Client: My target is a bacterial DUF2442 domain-containing protein: MRILNVMPLENHTLAVTFEDQMTRYCSIAEYLHQEVFAALVDPVAFAKVRNGGYFVEWENGADLSADTLFIDSRETPDIKA

My starting antibody Fv is: VH: EVQLQESGPSLVKPSQTLSLTCSVTGDSITGLDLSWIRKFPGNKLEYMGYIDHKGRTSYHPSLKSRISITRDTSKNQYYLQLNSVTTEDTATYYCARYRALYWGQGTSVTVSS VL: DIVLTQSPATLSVTPGDSVSLSCRASQSVGSYLHWYQQKSHESPRLLIKYAKTLESGIPSRFSGSGSGTDFTLSINSVETEDFGMYFCQQSYNSPYTFGGGTKLEIK

Co-folded model of the target and the binder:
Amino acid sequence: MRILNVMPLENHTLAVTFEDQMTRYCSIAEYLHQEVFAALVDPVAFAKVRNGGYFVEWENGADLSADTLFIDSRETPDIKA
Amino acid sequence: EVQLQESGPSLVKPSQTLSLTCSVTGDSITGLDLSWIRKFPGNKLEYMGYIDHKGRTSYHPSLKSRISITRDTSKNQYYLQLNSVTTEDTATYYCARYRALYWGQGTSVTVSS
Amino acid sequence: DIVLTQSPATLSVTPGDSVSLSCRASQSVGSYLHWYQQKSHESPRLLIKYAKTLESGIPSRFSGSGSGTDFTLSINSVETEDFGMYFCQQSYNSPYTFGGGTKLEIK
């Protein structure tokens, strides 16, 4: 499923719009323990995400597939105070 | 819905190359990460390796010299090659989406002379 | 390699009993621990992802708990369709690894 848009939100959460025009919300917090994702703890680094079509990618070379983002996503934001 | 189906020979002779195909329906594999996993007699599971959405591979160290995982996005298929097989490679072979979470039906392979 | 040790190896129960299956990791895997069921002649079926998240379509009698090194799969009021093999799997570090399994069988 192709990605139309990606937007970084608070608490390491991405808003991802897929080709079905639906926006889903995916936390990447569970990936931050992996070496390639560790720098994304910094919210400035996390915010520098781009749409790669079938993946998202950060400046440090970390990336997540569209399938990963879809499977790990929720239809509503899971952002709690 | 994404579906995975393994195919290939059920019998391979020692020293030969085992070649299996994972056929994917329901979505393009361009955005998928796919793994190969095998289950030995006696119910032991081994994660063999994966190929990600950019075609990058990661292999179990014990298999690294013998294994190749590839894909053909135009055919929507993934492939496993395991060289120089022995009877210890007798197992049921599965492809699995999202690194392991959603498994295909499996295909049984016996290595025997 | 991260070794996952499942216990007990076999668990014999009567339908209606509640059970807990253990998975212990040789080092911390955070929450990157998944549970699968495999019945005879079937493919493994995801039950719980990321230690605690119940997969869509799995009965609510299944639950997962734990983090780090100690994990538990609980089945409240076992049903006859629940008998089979249960595996844990870590996806924290390569190579990803599986536990040796727990066989749930009728007493």

Where does it sit?

Consultant: Mainly against the target's helical residues Glu30, Tyr31, Asp67, Thr68, Ile71 and Asp72, strand residues Phe55, Glu57, Asp63 and Ser65, and loop residues Met1, His33 and Tyr54. All structures and binding changes here are computed, not measured. Antibody residues carry HC (heavy chain) or LC (light chain) and are numbered sequentially along each chain; unlabelled residues are the target's.

Client: The first trial pairs HC p.Gly31Trp with LC p.Tyr50Phe. The glycine makes a backbone-to-backbone hydrogen bond with Asp67, and the tyrosine rests against Glu30.

Consultant: Predicted affinity decreases. HC Trp31 loses that bond and takes over from HC Thr30 against Tyr54, while LC Phe50 lies against Ile71 and Asp72. Bulk may disturb CDR-H1, though either mutation could be responsible.

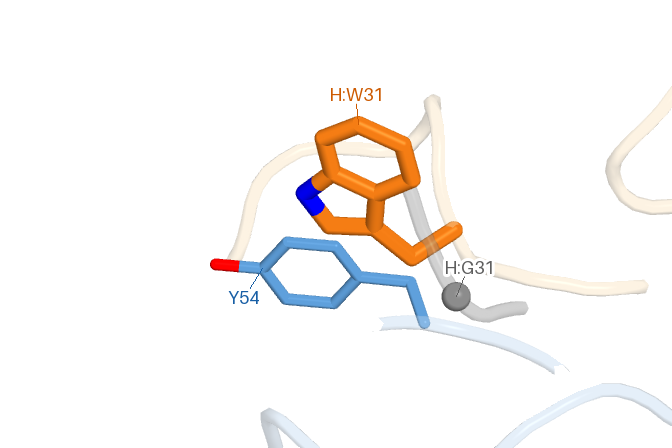
HC p.Gly31Trp beside Tyr54, with the old side chain gray, the new orange and target residues blue. Dashes in these pictures mark polar contacts in a single prediction; the text follows the consensus of the predictions, so the two can differ.

Client: What about HC p.Thr30Arg, HC p.Tyr98Ser and LC p.Ser94Phe? HC Thr30 touches Tyr54. HC Tyr98 hydrogen-bonds to Tyr31 and Asp72 and leans on Thr68 and Ile71. LC Ser94 has no lasting contact.

Consultant: Predicted binding is stronger, making this the incumbent, the best design so far. HC Arg30 keeps Tyr54, joined by HC Ser28. HC Ser98 only grazes Asp67 and Ile71, and LC Phe94 has no steady partner. The contacts don't readily explain the gain.

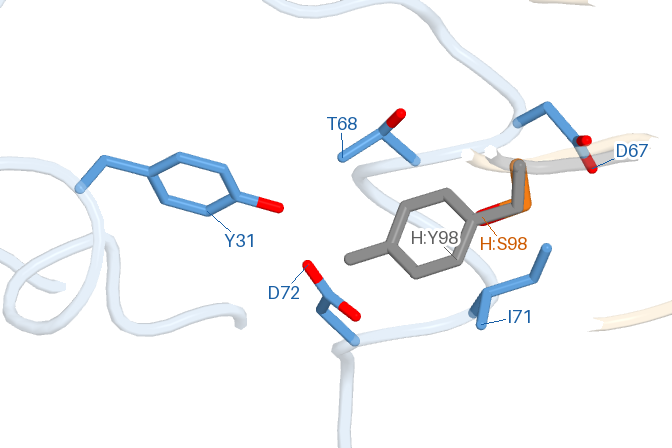
HC p.Tyr98Ser with Tyr31, Asp67, Thr68, Ile71 and Asp72.

Client: And HC p.Leu32Met with HC p.Ser98Asp? The leucine lies against Asp67, which the serine grazes.

Consultant: This is expected to be a much weaker binder, with no reliable placement on the target. A new carboxylate near Asp67 could be repelled.

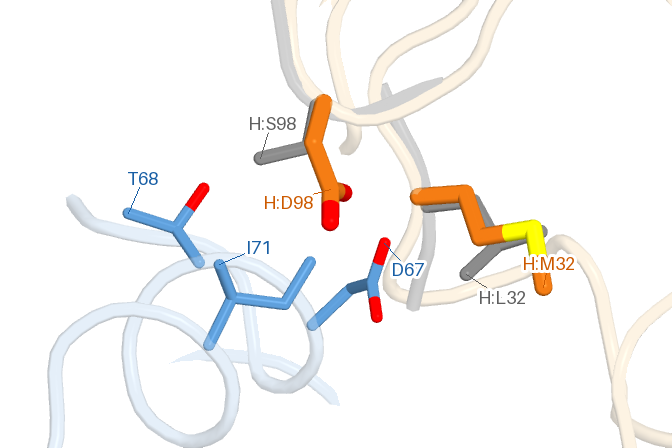
HC p.Ser98Asp and HC p.Leu32Met near Asp67, Thr68 and Ile71.

Client: Suppose HC p.Leu32Met, beside Asp67, comes with HC p.Thr57Ile, at a position without steady contact?

Consultant: Predicted affinity is essentially unchanged, so the incumbent stays. HC Met32 still touches Asp67, HC Ile57 finds no partner, and HC His53 leaves Leu64. Methionine seems tolerated, implicating the aspartate in the previous trial.

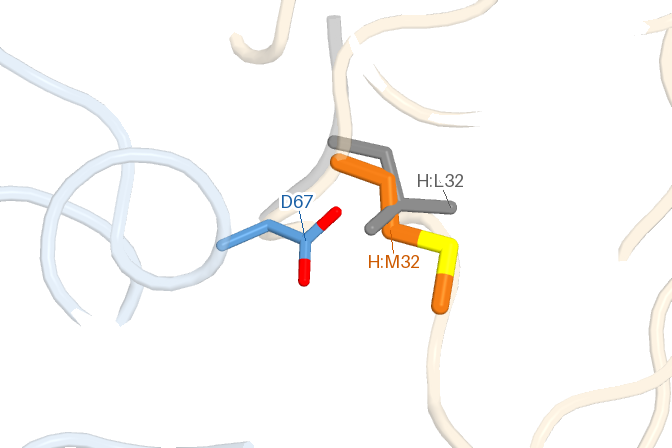
HC p.Leu32Met beside Asp67.

Client: Next come HC p.Asp27Thr, HC p.Leu32Thr and HC p.Arg56Asn. The originals respectively hydrogen-bond to Met1's backbone, touch Asp67 and form a salt bridge with Asp63.

Consultant: Predicted binding is far weaker, and the complex is uncertain. Asparagine cannot replace arginine's charge pairing, which may contribute.

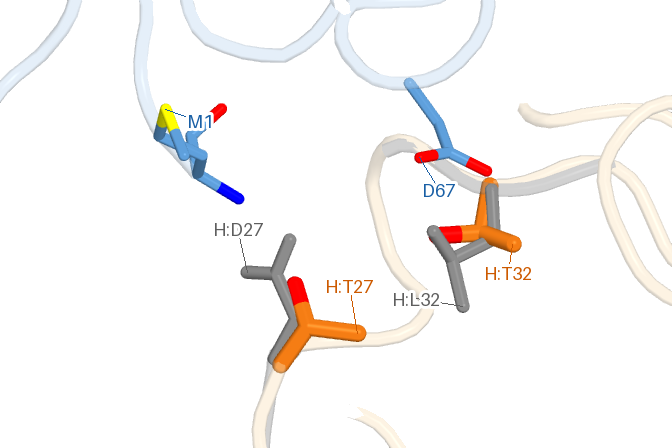
HC p.Asp27Thr and HC p.Leu32Thr with Met1 and Asp67.

Client: How about HC p.Asp27Glu, HC p.Gly31Pro and HC p.Lys54Arg? The first two positions bond to the backbones of Met1 and Asp67; the lysine touches Phe55 and pairs with Glu57 and Asp63.

Consultant: Predicted affinity decreases sharply, and no dependable arrangement emerges. Two mutations conserve charge, so I suspect proline, which restricts the backbone and lacks an amide hydrogen.

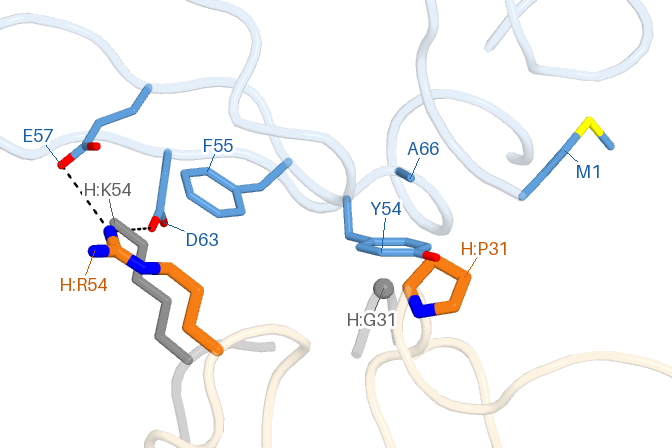
HC p.Lys54Arg and HC p.Gly31Pro near Tyr54, Phe55, Glu57 and Asp63.

Client: Then HC p.Leu32Met, HC p.Arg99Lys and LC p.Tyr32Ser? The leucine touches Asp67, the arginine has no steady partner, and the tyrosine covers Glu30, bonding to its backbone.

Consultant: This is expected to be a stronger binder and becomes the incumbent. HC Met32 keeps Asp67, HC Lys99 meets Tyr31, and LC Ser32 and LC Ser31 hydrogen-bond to Glu30. HC Arg97 and HC Ser98 settle against Ile71, though HC Ser28 slips from Tyr54. Smaller side chains may allow a closer fit.

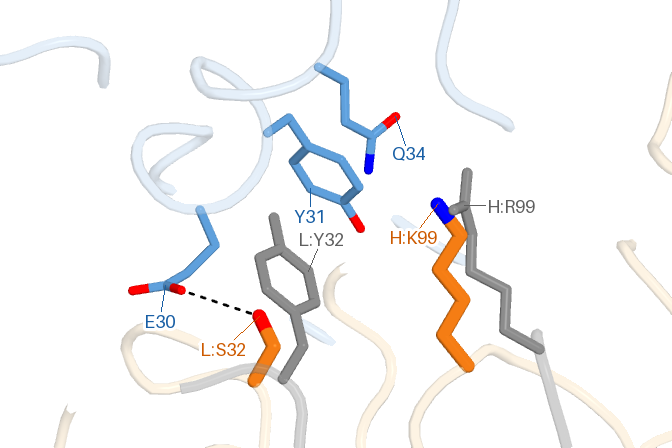
LC p.Tyr32Ser and HC p.Arg99Lys with Glu30, Tyr31 and Gln34.

Client: What of HC p.Gly31Glu, HC p.Asp33Gly and LC p.Tyr50Glu? The old residues hydrogen-bond, respectively, to Asp67's backbone, to Ser65 and Thr68, and now to Asp72.

Consultant: Predicted binding is much weaker, with no trustworthy pose. Plausibly, the glutamates oppose an acidic surface, while glycine cannot accept hydrogen bonds as the aspartate's side chain did.

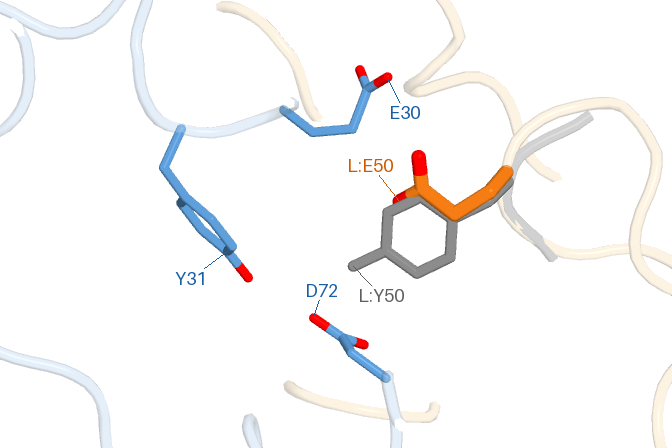
LC p.Tyr50Glu near Glu30, Tyr31 and Asp72.

Client: Consider HC p.Arg56Pro, LC p.Tyr50Trp and LC p.Tyr92His. The arginine pairs with Asp63; the tyrosines touch and hydrogen-bond to Asp72 and His33, respectively.

Consultant: Predicted affinity decreases greatly. The antibody docks differently, with LC Trp50 against Met22, Arg24 and Phe70, bonding to the backbones of Phe70 and Ile71. HC Pro56 and LC His92 have no steady contacts. The new packing apparently cannot offset the lost anchors.

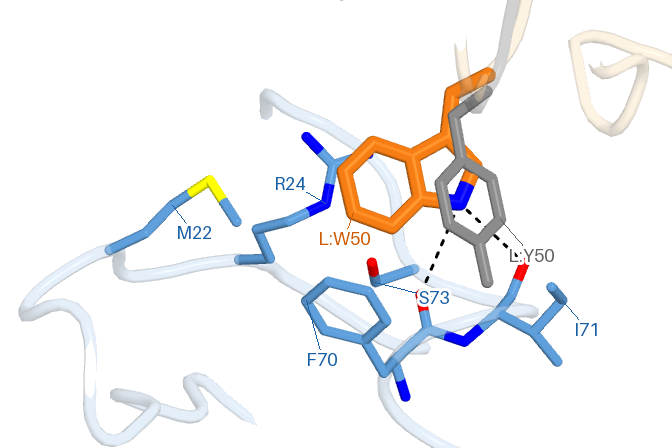
LC p.Tyr50Trp with Met22, Arg24, Phe70 and Ile71.

Client: And HC p.Thr57Ile with HC p.Ser98Asp? The threonine has no regular partner; the serine touches Ile71.

Consultant: A far weaker binder is expected, and its position is unresolved. The isoleucine was tolerated earlier, so suspicion again falls on placing an acid near Asp67.

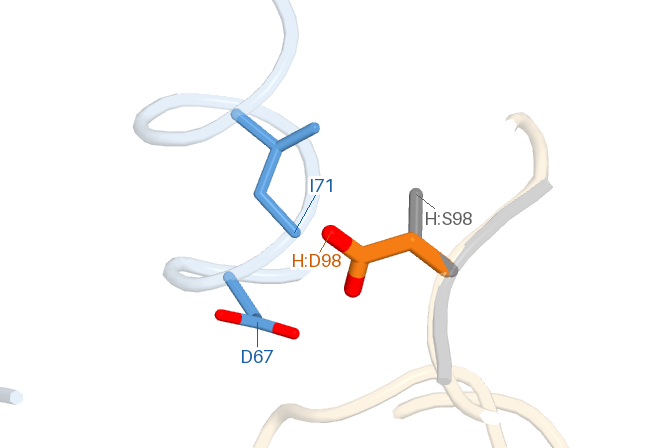
HC p.Ser98Asp near Asp67 and Ile71.

Client: What happens with HC p.Arg56Asn, HC p.Arg97Val and LC p.Ser32Asn? The arginines pair with Asp63 and Asp67, the latter arginine also touching Ile71. The serine bonds to Glu30.

Consultant: Predicted binding is much weaker. The pose shifts, both heavy-chain replacements lose contact, and LC Asn32 just brushes Ile71. HC Asp33 also releases Ser65 and Thr68, suggesting the salt bridges help position the interface.

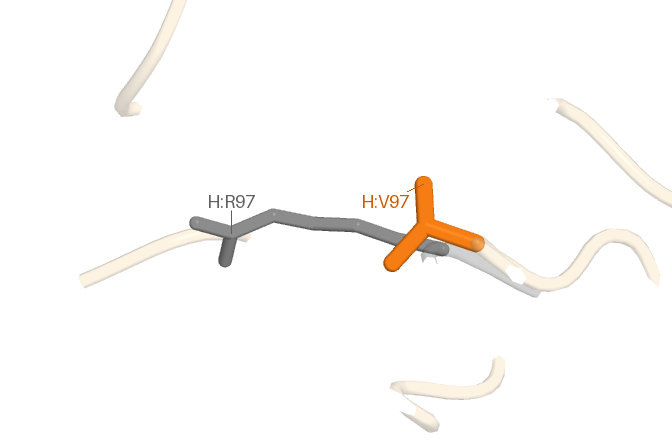
Close-up of HC p.Arg97Val.

Client: How do HC p.Ser28Ala, HC p.Arg30Ser and LC p.Tyr92Arg fare? The first two positions border Tyr54; the tyrosine lies against His33, with a backbone hydrogen bond.

Consultant: Predicted affinity stays about level, and the incumbent remains. HC Ala28 and HC Ser30 touch Tyr54, and LC Arg92 touches His33 without that bond. LC Ser31 and LC Ser32 release Glu30, and HC Ser98 leaves Ile71. These edge positions seem permissive, unless gains and losses cancel.

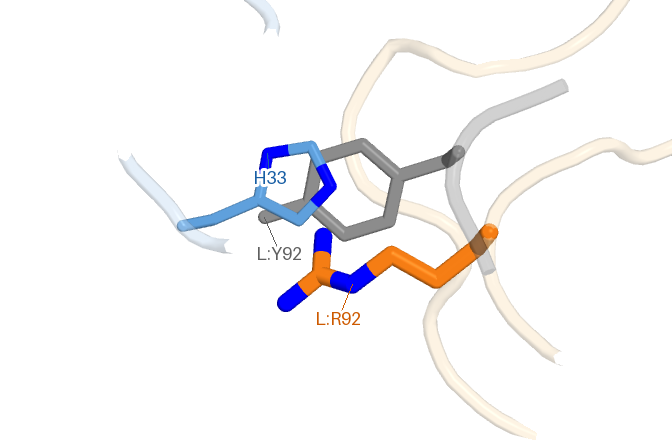
LC p.Tyr92Arg beside His33.

Client: Now HC p.Tyr102Arg and LC p.Ser31Gly. The tyrosine rests on Ile71, and the serine has a backbone hydrogen bond with Glu30.

Consultant: Predicted affinity increases, giving a new incumbent. Both contacts survive. HC Ser98 trades Ile71 for a hydrogen bond to Thr68, HC Lys99 bonds to Tyr31, and HC His53 packs against Asp63. Extra positive charge may suit this acidic site, or glycine may ease the fit.

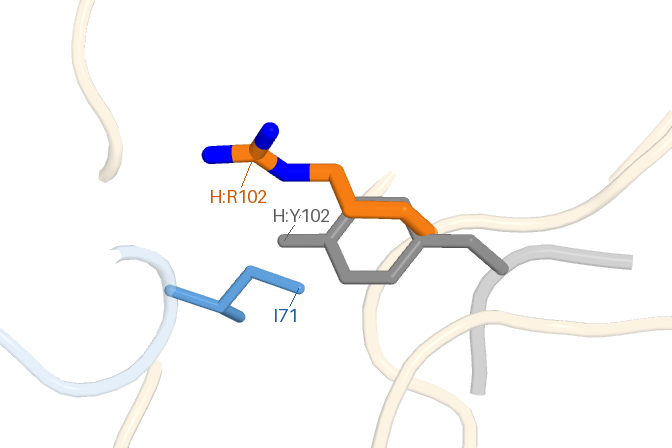
HC p.Tyr102Arg beside Ile71.

Client: What about HC p.Arg30Thr, HC p.Asp33Asn and LC p.Ser32Tyr? The arginine touches Tyr54, the aspartate bonds to Ser65 and Thr68, and the serine to Glu30.

Consultant: Predicted binding is far weaker, with no convincing complex. Two mutations restore starting residues, which points toward the asparagine, a poorer hydrogen-bond acceptor than aspartate. However, the tyrosine may no longer fit.

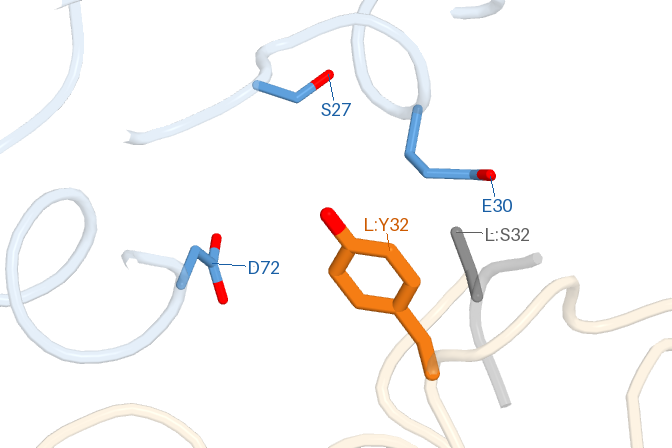
LC p.Ser32Tyr near Ser27, Glu30 and Asp72.

Client: And HC p.Asp27Leu, HC p.Ser98Thr and LC p.Lys49Tyr? The aspartate bonds to Met1's backbone and the serine to Thr68. The framework lysine, near like-charged Arg24, bonds to the backbones of Ile71 and Ser73.

Consultant: This is expected to be a much weaker binder. HC Leu27 merely touches Met1, HC Thr98 meets Ile71, and LC Tyr49 skims it. HC Lys99 also loses a salt bridge with Asp72. Nonpolar contact seems a poor substitute for these polar links.

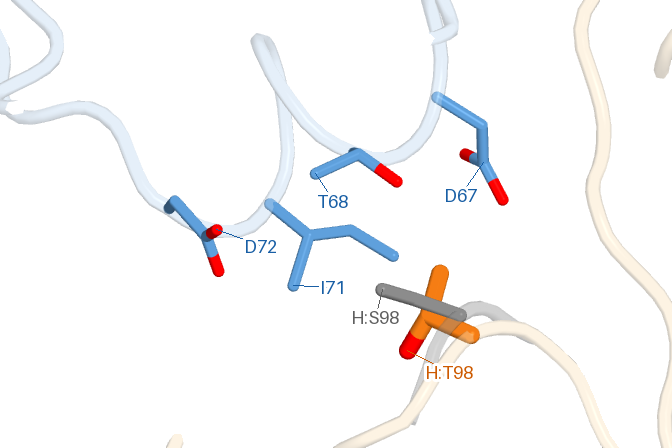
HC p.Ser98Thr with Asp67, Thr68, Ile71 and Asp72.

Client: Take HC p.Arg97Asn, HC p.Ser98Glu and LC p.Asn93Asp. The arginine pairs with Asp67 and touches Ile71, the serine bonds to Thr68, and the asparagine grazes His33.

Consultant: Predicted affinity decreases steeply, and the pose is uncertain. All three make the antibody more negative, probably unwelcome facing Asp67 and Asp72.

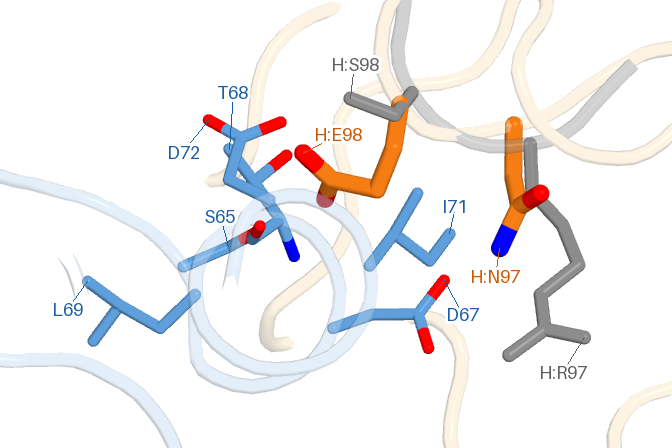
HC p.Ser98Glu and HC p.Arg97Asn near Asp67, Thr68, Ile71 and Asp72.

Client: What about HC p.Ser28Ile, HC p.Gly31Leu and LC p.Tyr92Phe? The serine skims Tyr54, the glycine bonds to Asp67's backbone, and the tyrosine engages His33.

Consultant: Predicted binding is much weaker. LC Phe92 preserves the His33 contacts, but HC Ile28 loses touch and HC Leu31 abandons Asp67 for Tyr54. Hydrogen bonds to Met1, Thr68 and Tyr31 also disappear. As with tryptophan, a side chain replacing this glycine may displace the loop.

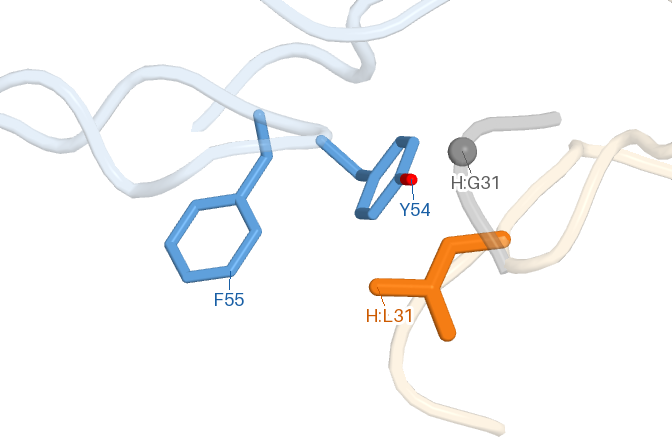
HC p.Gly31Leu with Tyr54 and Phe55.

Client: Which design is best overall?

Consultant: The incumbent, expected to be a far stronger binder than the start, with a confidently modelled interface. It carries HC p.Thr30Arg, p.Leu32Met, p.Tyr98Ser, p.Arg99Lys and p.Tyr102Arg, plus LC p.Ser31Gly, p.Tyr32Ser and p.Ser94Phe: VH: EVQLQESGPSLVKPSQTLSLTCSVTGDSIRGMDLSWIRKFPGNKLEYMGYIDHKGRTSYHPSLKSRISITRDTSKNQYYLQLNSVTTEDTATYYCARSKALRWGQGTSVTVSS VL: DIVLTQSPATLSVTPGDSVSLSCRASQSVGGSLHWYQQKSHESPRLLIKYAKTLESGIPSRFSGSGSGTDFTLSINSVETEDFGMYFCQQSYNFPYTFGGGTKLEIK

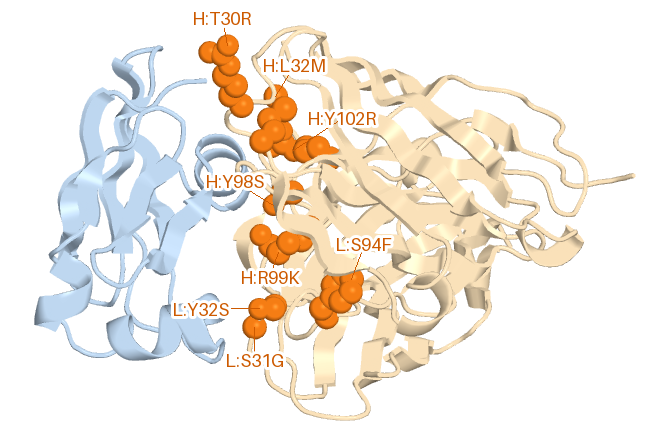
The final complex, target pale blue and antibody pale orange, with side chains that differ from the start as orange spheres.

Client: So what does this target want?

Consultant: Mutations always came in groups, so individual roles are inferred. The predictions favor positive side chains facing its acids: HC Lys54 and HC Arg56 at Glu57 and Asp63, HC Arg97 at Asp67, and HC Lys99 at Asp72. Ile71 takes packing from HC Arg97, HC Leu101 and HC Arg102.

They also favor small residues at HC Gly31, HC Ser98, LC Gly31 and LC Ser32, and hydrogen bonding from HC Asp27, HC Asp33, HC His53, LC Lys49 and LC Tyr50. HC positions 30 and 57 and LC position 92 look more forgiving. They disfavor replacing HC Gly31 or HC Asp33, removing the salt bridges, and adding acids near Asp67 and Asp72, particularly at HC position 98.